A binder for this site on bacterial thioredoxin peroxidase has to cover exposed aromatic and aliphatic side chains while accommodating the charged groups that lie among them. Burying nonpolar surface is generally favorable, but taking water away from a charge is costly unless a partner replaces it.

The target sequence is: MARKRKRNYHELHLNELAPDFEVATISGVIRLSDYRGRWVVLFSHPADFTPVCTSEIVRLAELYQQFRALNCEIIGLSVDSQYTHVAWLDAIRKSCGIKVPFPIIDDQGRKIANKYGMIHPDSSTTCTVRSTFIIDDEGRLRMLQHYPIWVGRSLDEILRVLQAAQTSDREGVALPESWHPGDAAVDLPAEPLAASKNSLSEWFSSIKKDVFARHH

The starting design, a 65-residue minibinder, is: MSLTLEDVEKMSDEELLAMAREAAKSIEGYASYAPPGFTPLNERSPKELREMFRETHEDIKEANQ

A model of the two together, with the target as the first chain:
């Protein structure tokens, strides 16, 4: 007789306040609520010193200045010790000449990982999956994703969504599939434009006009 | 246990070496991924270990200036 294991994790919803935390890192004590006024990407990985995780951290380091330019900080997290984190970053510096410019949380007790739902027991009971959280300058969750342990994330996509969320906030617009900076956006009408038009062609032209008019 | 640079600077050499031995065990299965010239943690001097922490701290500090 097989017993079904009861899931016991918190489910986060977009636009709620991200759970706060306070933790010592090599760069000092970080408290998430101290980041108000700046966006934060919280980024968990399964294990230090592994190839897929290393490729992700290196890509984040390469993109870091673009995140900074968007008023966004990066905070890493895994269940490895701070000592192991520092050794890993030292190995990356020595092998690639790459300085990893953001702190990584030592979450050995899984307190933060559990608050954020990063532990998926059917994948692993001891380490996180590949979770990403975009937290805005008011501390609200704007995007989250959970990737399989064996599939590396696209950090370029995370940067794209950050820019999209900021553009939507600033301009009050909707952003089409695969929107990138410079692409057009869509105003939401006060009443349905399609309902007031006699053809699909007119509806489509209205959408294209709005999208192109908001480009910049 | 979470660890700041200030905590590391206050550690005795004995404490720092003990932590290096434990960390070296935790990454032992990944030794083949280490780059050429990477010195195992349990083979580093206390001075080298403190410098590793200082360099990592500086990397983060410089990026946030």
């Amino acid at each position: 007789m097989a017993r079904k294991r009861k899931r016991n994790y918190h489910e986060l919803h977009l636009n709620e306040l991200a759970p706060d935390f306070e933790v010592a890192t090599i760069s000092g004590v970080i408290r998430l609520s101290d980041y108000r006024g700046r966006w934060v990407v919280l980024f968990s990985h399964p294990a230090d010193f592994t190839p897929v995780c290393t490729s992700e951290i290196v890509r984040l380091a390469e993109l870091y200045q673009q995140f900074r330019a968007l008023n966004c900080e990066i905070i890493g997290l895994s269940v490895d010790s701070q000592y192991t984190h520092v050794a890993w970053l030292d190995a990356i510096r020595k092998s690639c000449g790459i300085k990893v410019p953001f702190p990584i949380i030592d979450d050995q007790g899984r307190k933060i990982a559990n608050k954020y739902g990063m532990i998926h027991p059917d994948s692993s009971t001891t380490c996180t999956v590949r979770s990403t959280f975009i937290i805005d300058d008011e501390g609200r969750l704007r995007m989250l994703q959970h990737y399989p342990i064996w599939v590396g994330r696209s950090l370029d996509e995370i940067l794209r969504v950050l820019q999209a969320a900021q553009t939507s906030d600033r301009e009050g617009v909707a952003l089409p599939e695969s929107w990138h900076p410079g692409d057009a956006a869509v105003d939401l009408p006060a009443e349905p434009l399609a309902a007031s038009k006699n053809s699909l062609s007119e509806w489509f032209s209205s959408i294209k006009k709005d999208v192109f008019a908001r480009h910049h | 246990m979470s660890l700041t640079l200030e905590d590391v600077e206050k550690m005795s050499d004995e404490e720092l070496l003990a932590m290096a031995r434990e960390a070296a065990k935790s990454i032992e299965g990944y030794a083949s991924y280490a780059p050429p010239g990477f010195t195992p943690l349990n083979e580093r001097s206390p001075k080298e270990l403190r410098e590793m922490f200082r360099e990592t701290h500086e990397d983060i500090k410089e990026a946030n200036q």

Every structure and binding outcome described here is computed, not measured in an experiment.

At the start, the binder's N-terminal residues run alongside target Ala24 to Gly28, and its second helix lies against target Tyr83, Thr84 and Phe49. The long loop that follows reaches across target Phe49, Ala87 and Ala91, and the third helix extends from target Val86 toward Pro101. Each variant is built on the best design so far, called the working design, and compared with it. Mutations always refer to the binder.

The first variant carries Y30R, and the modelled interface improves. Binder Tyr30, in the loop after helix 2, rests against target Phe49 and Thr50. Arginine keeps the Phe49 contact while adding a hydrogen bond to the backbone of target Asp48 and a salt bridge with target Asp80. Farther away, binder Ser2 gains a hydrogen bond to the backbone of target Ala24. Arginine probably suits this spot because its hydrocarbon stem can lie against the aromatic ring while its charged tip reaches polar partners. Y30R enters the working design.

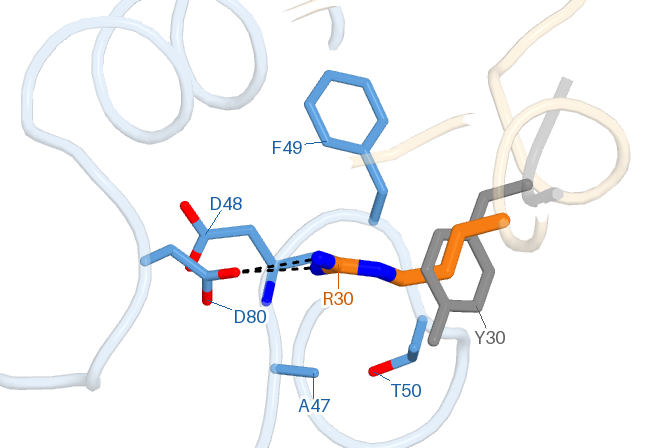
Y30R, with the old side chain in gray, the new one in orange, and target Ala47, Asp48, Phe49, Thr50 and Asp80 in blue. The close-ups each come from a single predicted structure, whose polar contacts are dashed; the discussion ignores those that don't recur across predictions.

With F38H and A63E together, the modelled interface deteriorates. Binder loop residue Phe38 touches both Phe49 and Ala91 of the target, whereas histidine retains only Ala91. Near the end of helix 3, replacing binder Ala63 with glutamate preserves contact with target Pro101 and gives hydrogen bonds to target Gln65 and, through the binder backbone, Arg68, but contact with target Tyr64 disappears. Each mutation gives up an aromatic neighbor, so either could be responsible. Neither is kept.

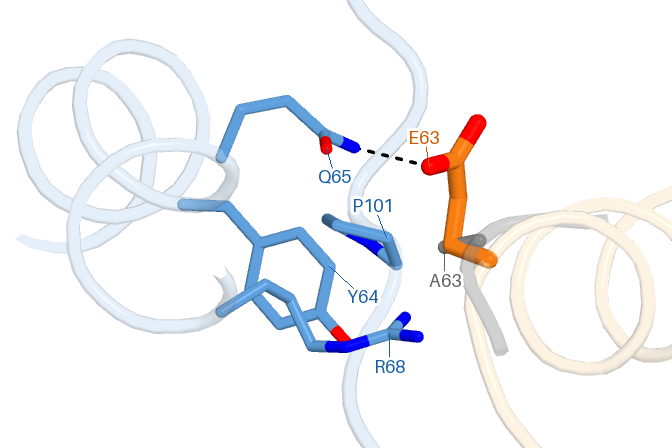
A63E beside target Tyr64, Gln65, Arg68 and Pro101.

The next variant pairs S2H with M52R, and the modelled interface deteriorates. Near the binder's N-terminus, histidine trades serine's hydrogen bond to target Ala24 for hydrogen bonds to target Asp106 and contact with Val23. In helix 3, binder Met52 lies across target Tyr83, Val86, Ala87 and Asp90, but arginine engages only Asp90, forming a salt bridge. Several other packing contacts shift as well. The new polar interactions may fail to repay the loss of methionine's broad nonpolar coverage, although the two effects cannot be separated. The working design stays as it is.

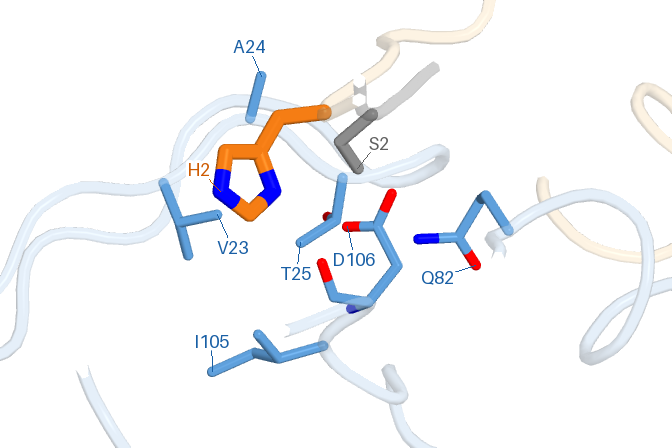
S2H with surrounding target residues, including Val23, Ala24 and Asp106.

Y33R leaves the modelled interface essentially unchanged. Binder Tyr33, in the long loop, leans on target Pro51, while arginine finds no lasting partner on the target. Aromatic rings often stack favorably against proline, but this particular contact seems to contribute little. The working design retains tyrosine.

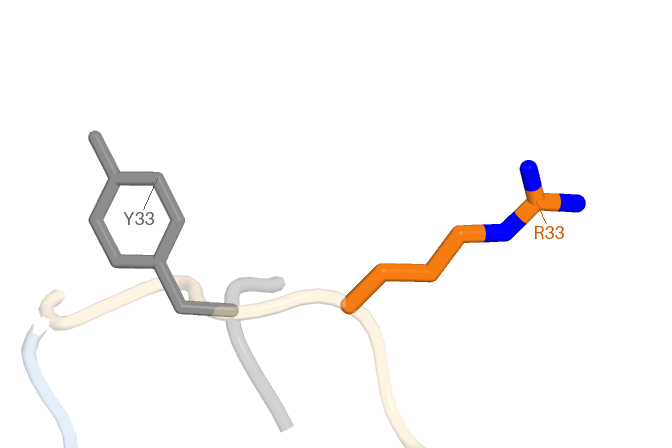
Y33R, with the old binder superimposed on the new pose and no target residue near enough to be drawn.

When S26P is introduced, the modelled interface deteriorates sharply. Binder Ser26, in helix 2, forms a hydrogen bond to target Thr84, and proline makes no persistent target contact in its place. Binder Ile27 also loses target Phe49, and binder Leu49 loses target Tyr83. Proline lacks the amide hydrogen used in helical hydrogen bonding, so the damage may reflect a disturbed helix as much as the missing bond to Thr84. Serine stays.

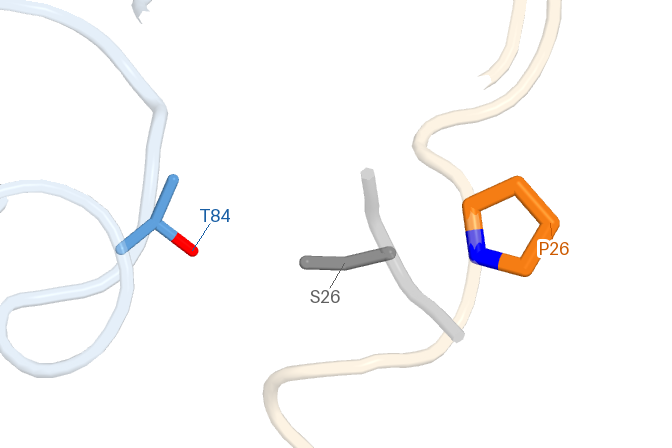
S26P next to target Thr84.

One position along, I27R makes the modelled interface deteriorate severely. Binder Ile27 provides nonpolar contact with target Phe49. Arginine leaves that ring, touches target Thr84, and bonds to the target's Asp48 backbone and Asp80 side chain. These are already the partners of binder Arg30, which now loses its hydrogen bond to Asp48. The likely problem is that two positive side chains compete for one site while Phe49 loses cover, so an added salt bridge need not be a net gain. The mutation is discarded.

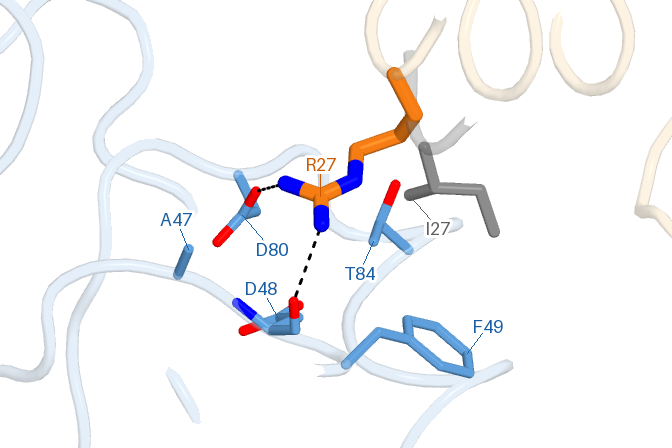
I27R among target Ala47, Asp48, Phe49, Asp80 and Thr84.

The variant I60K brings a large deterioration of the modelled interface. From helix 3, binder Ile60 fits against target Ser27, Pro101, Phe102 and Pro103. Lysine only grazes Ser27 and Pro101. This largely nonpolar patch appears to suit a compact, branched hydrocarbon, and lysine gains no salt bridge there to offset the cost of sheltering its charge. Isoleucine is retained.

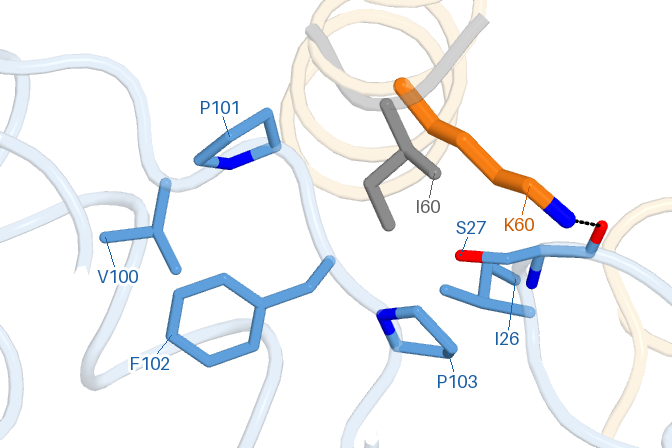
I60K with nearby target residues, including Ser27, Pro101, Phe102 and Pro103.

Combining M19K and I27L in helix 2 improves the modelled interface. Binder Lys19 lies against target Tyr83, as methionine does, and binder Leu27 holds on to target Phe49 while also reaching Thr84. Elsewhere, binder Leu3, Thr4 and Tyr33 pick up contacts with target Tyr83, Ala24 and Phe49, respectively, while binder Ala20 and Leu49 lose Tyr83. Unlike arginine, leucine at position 27 keeps nonpolar cover on Phe49, and its wider reach is a plausible benefit. Neither mutation is tested alone, however, so the credit belongs to the pair. Both join Y30R in the working design.

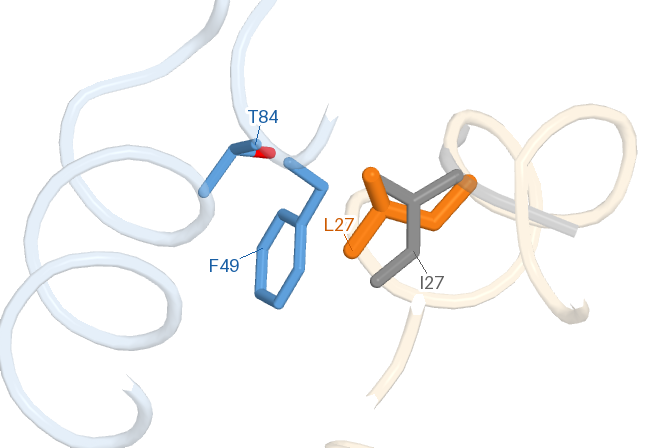
I27L alongside target Phe49 and Thr84.

With A23R, also in helix 2, the modelled interface deteriorates. Binder Ala23 touches target Tyr83. Arginine keeps that contact and adds target Ser81, and binder Leu5 gains a backbone hydrogen bond with target Ile26. These contacts do not explain the result, though fitting a large charged group where a methyl group sat may carry a cost. Alanine remains.

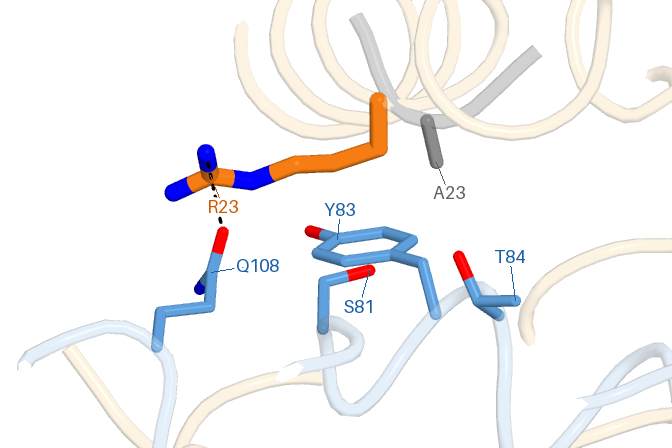
A23R near target Ser81, Tyr83, Thr84 and Gln108.

H57F, in helix 3, makes no appreciable difference to the modelled interface. Binder His57 contacts target Ile26, and phenylalanine contacts both Ile26 and Ser27. The backbone hydrogen bond between binder Leu5 and target Ile26 appears, while one from the backbone of binder Ala63 to target Arg68 is lost. The gains and losses may cancel, and the mutation is not adopted.

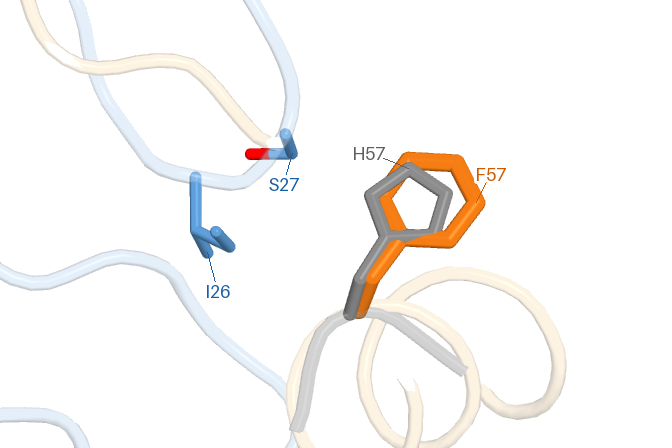
H57F with target Ile26 and Ser27.

At the same position, H57D leaves the modelled interface about level with the working design. Aspartate still touches target Ile26 and adds a hydrogen bond to target Ser27. Backbone pairing with Ile26 passes from binder Leu3 to binder Leu5. Since histidine, phenylalanine and aspartate fare alike, this position seems tolerant of very different chemistry. Histidine stays in place.

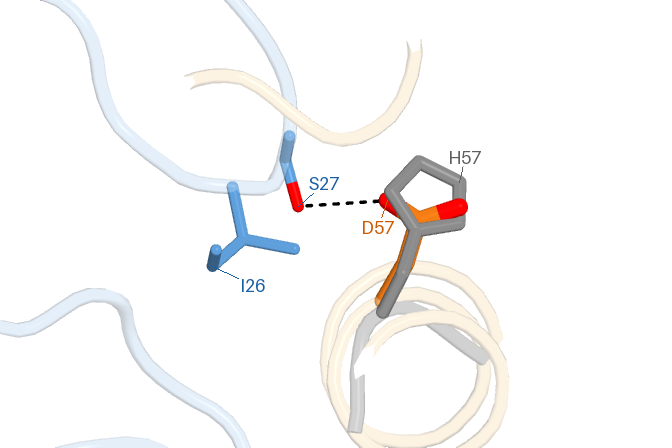
H57D with target Ile26 and Ser27.

In the long loop, A34Y improves the modelled interface. Binder Ala34 has no consistent contact with the target, whereas tyrosine reaches target Phe49. No other contacts change, so the benefit probably comes from a large ring adding cover to this hydrophobic side chain without displacing an existing partner. A34Y is carried forward.

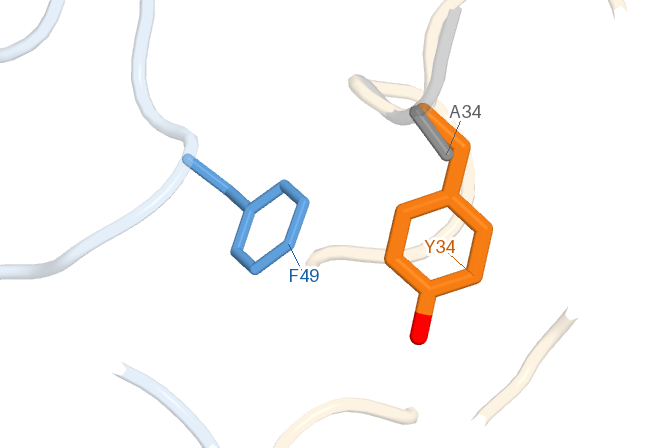
A34Y beside target Phe49.

A variant bearing L41Y and E55S shows a steep deterioration of the modelled interface. Binder loop residue Leu41 sits against target Tyr83 and Ala87. Tyrosine keeps Ala87 but exchanges Tyr83 for contact and a hydrogen bond with target Thr84. In helix 3, replacing binder Glu55 with serine removes a close approach to the like charge of target Asp90, but also sacrifices a salt bridge with target Arg93. Binder Arg30 and Tyr33 lose contact with target Thr50 and Phe49, respectively. Lost packing, the lost salt bridge or both could account for the result, and neither mutation is kept.

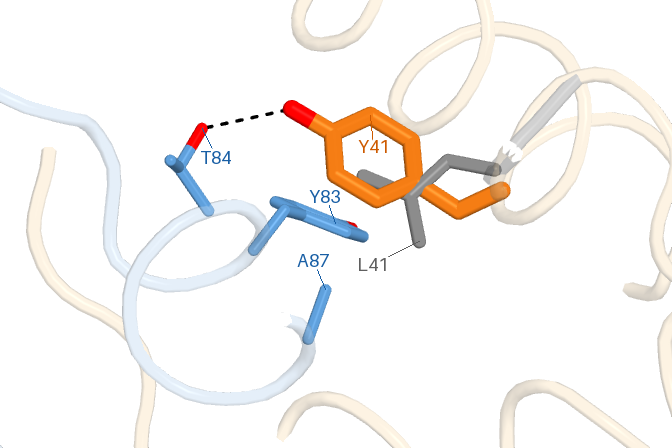
L41Y with target Tyr83, Thr84 and Ala87.

When T4N accompanies L41Q, the modelled interface deteriorates greatly. Binder Thr4 nestles against target Ala24 and Gly28, while asparagine merely brushes that stretch. Binder Gln41 retains target Ala87 and loses Tyr83. The backbone hydrogen bond from binder Leu3 to target Ile26 also disappears, as do the contacts of binder Arg30 with target Thr50 and binder Thr56 with target Leu89. Both replacements of Leu41 give up Tyr83, which suggests that leucine matters here, but each comes with a second mutation that could be to blame. The working design keeps Thr4 and Leu41.

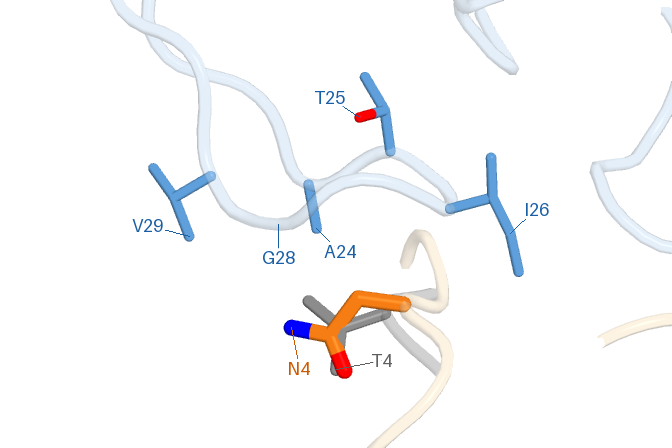
T4N along target Ala24, Thr25, Ile26, Gly28 and Val29.

With L3E and L16M, the modelled interface holds roughly steady. Binder Leu3 pairs its backbone with target Ile26 and touches target Gln82 and Tyr83, while glutamate makes only a backbone hydrogen bond to Gln82. In helix 2, binder Met16 preserves leucine's contact with Tyr83. New contacts from binder Ser2, Ala20 and Ala63 to target Asp106, Tyr83 and Gln65, respectively, may make up for the losses. The pair is not adopted.

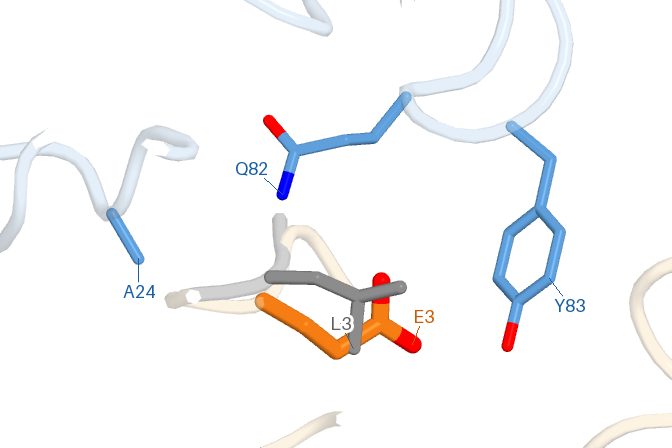
L3E near target Ala24, Gln82 and Tyr83.

The best design overall carries M19K, I27L, Y30R and A34Y. Its modelled interface is greatly improved over the start and is predicted with confidence.

Its sequence is: MSLTLEDVEKMSDEELLAKAREAAKSLEGRASYYPPGFTPLNERSPKELREMFRETHEDIKEANQ

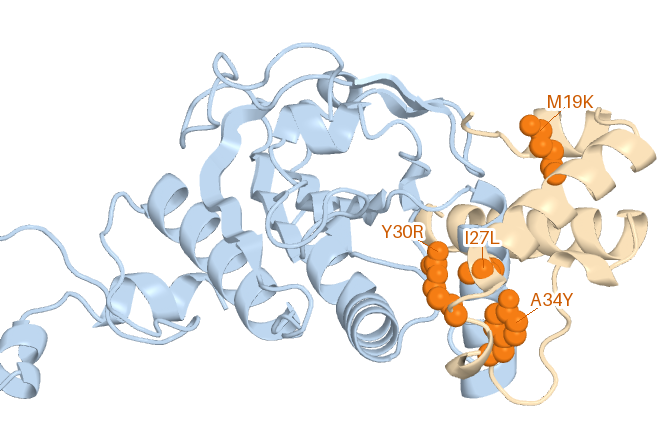
The whole final complex, with the target in pale blue, the binder in pale orange and the side chains that differ from the start as orange spheres.

Against this target, the predictions favor surrounding its Phe49 with nonpolar and aromatic side chains: leucine at binder position 27, tyrosine at 34 and probably phenylalanine at 38. Beside that cluster they favor a single arginine, at binder position 30, reaching target Asp80 and the Asp48 backbone. The target's Pro101 to Pro103 patch is best served, among the residues tried, by hydrophobic isoleucine at binder position 60. Binder Leu41 and Met52 appear to suit the target helix running through Tyr83, Val86 and Ala87, although that evidence comes from paired mutations. Acidic residues at binder positions 55, 59 and 62 complement target Arg93 and Lys99 in the model, but their individual worth is untested. Binder positions 33 and 57 tolerate the replacements tried.

The predictions disfavor proline in helix 2 at binder position 26, arginine at 23 or 27, and lysine at 60. More broadly, they favor additions that preserve the existing nonpolar packing over new hydrogen bonds or salt bridges gained at its expense.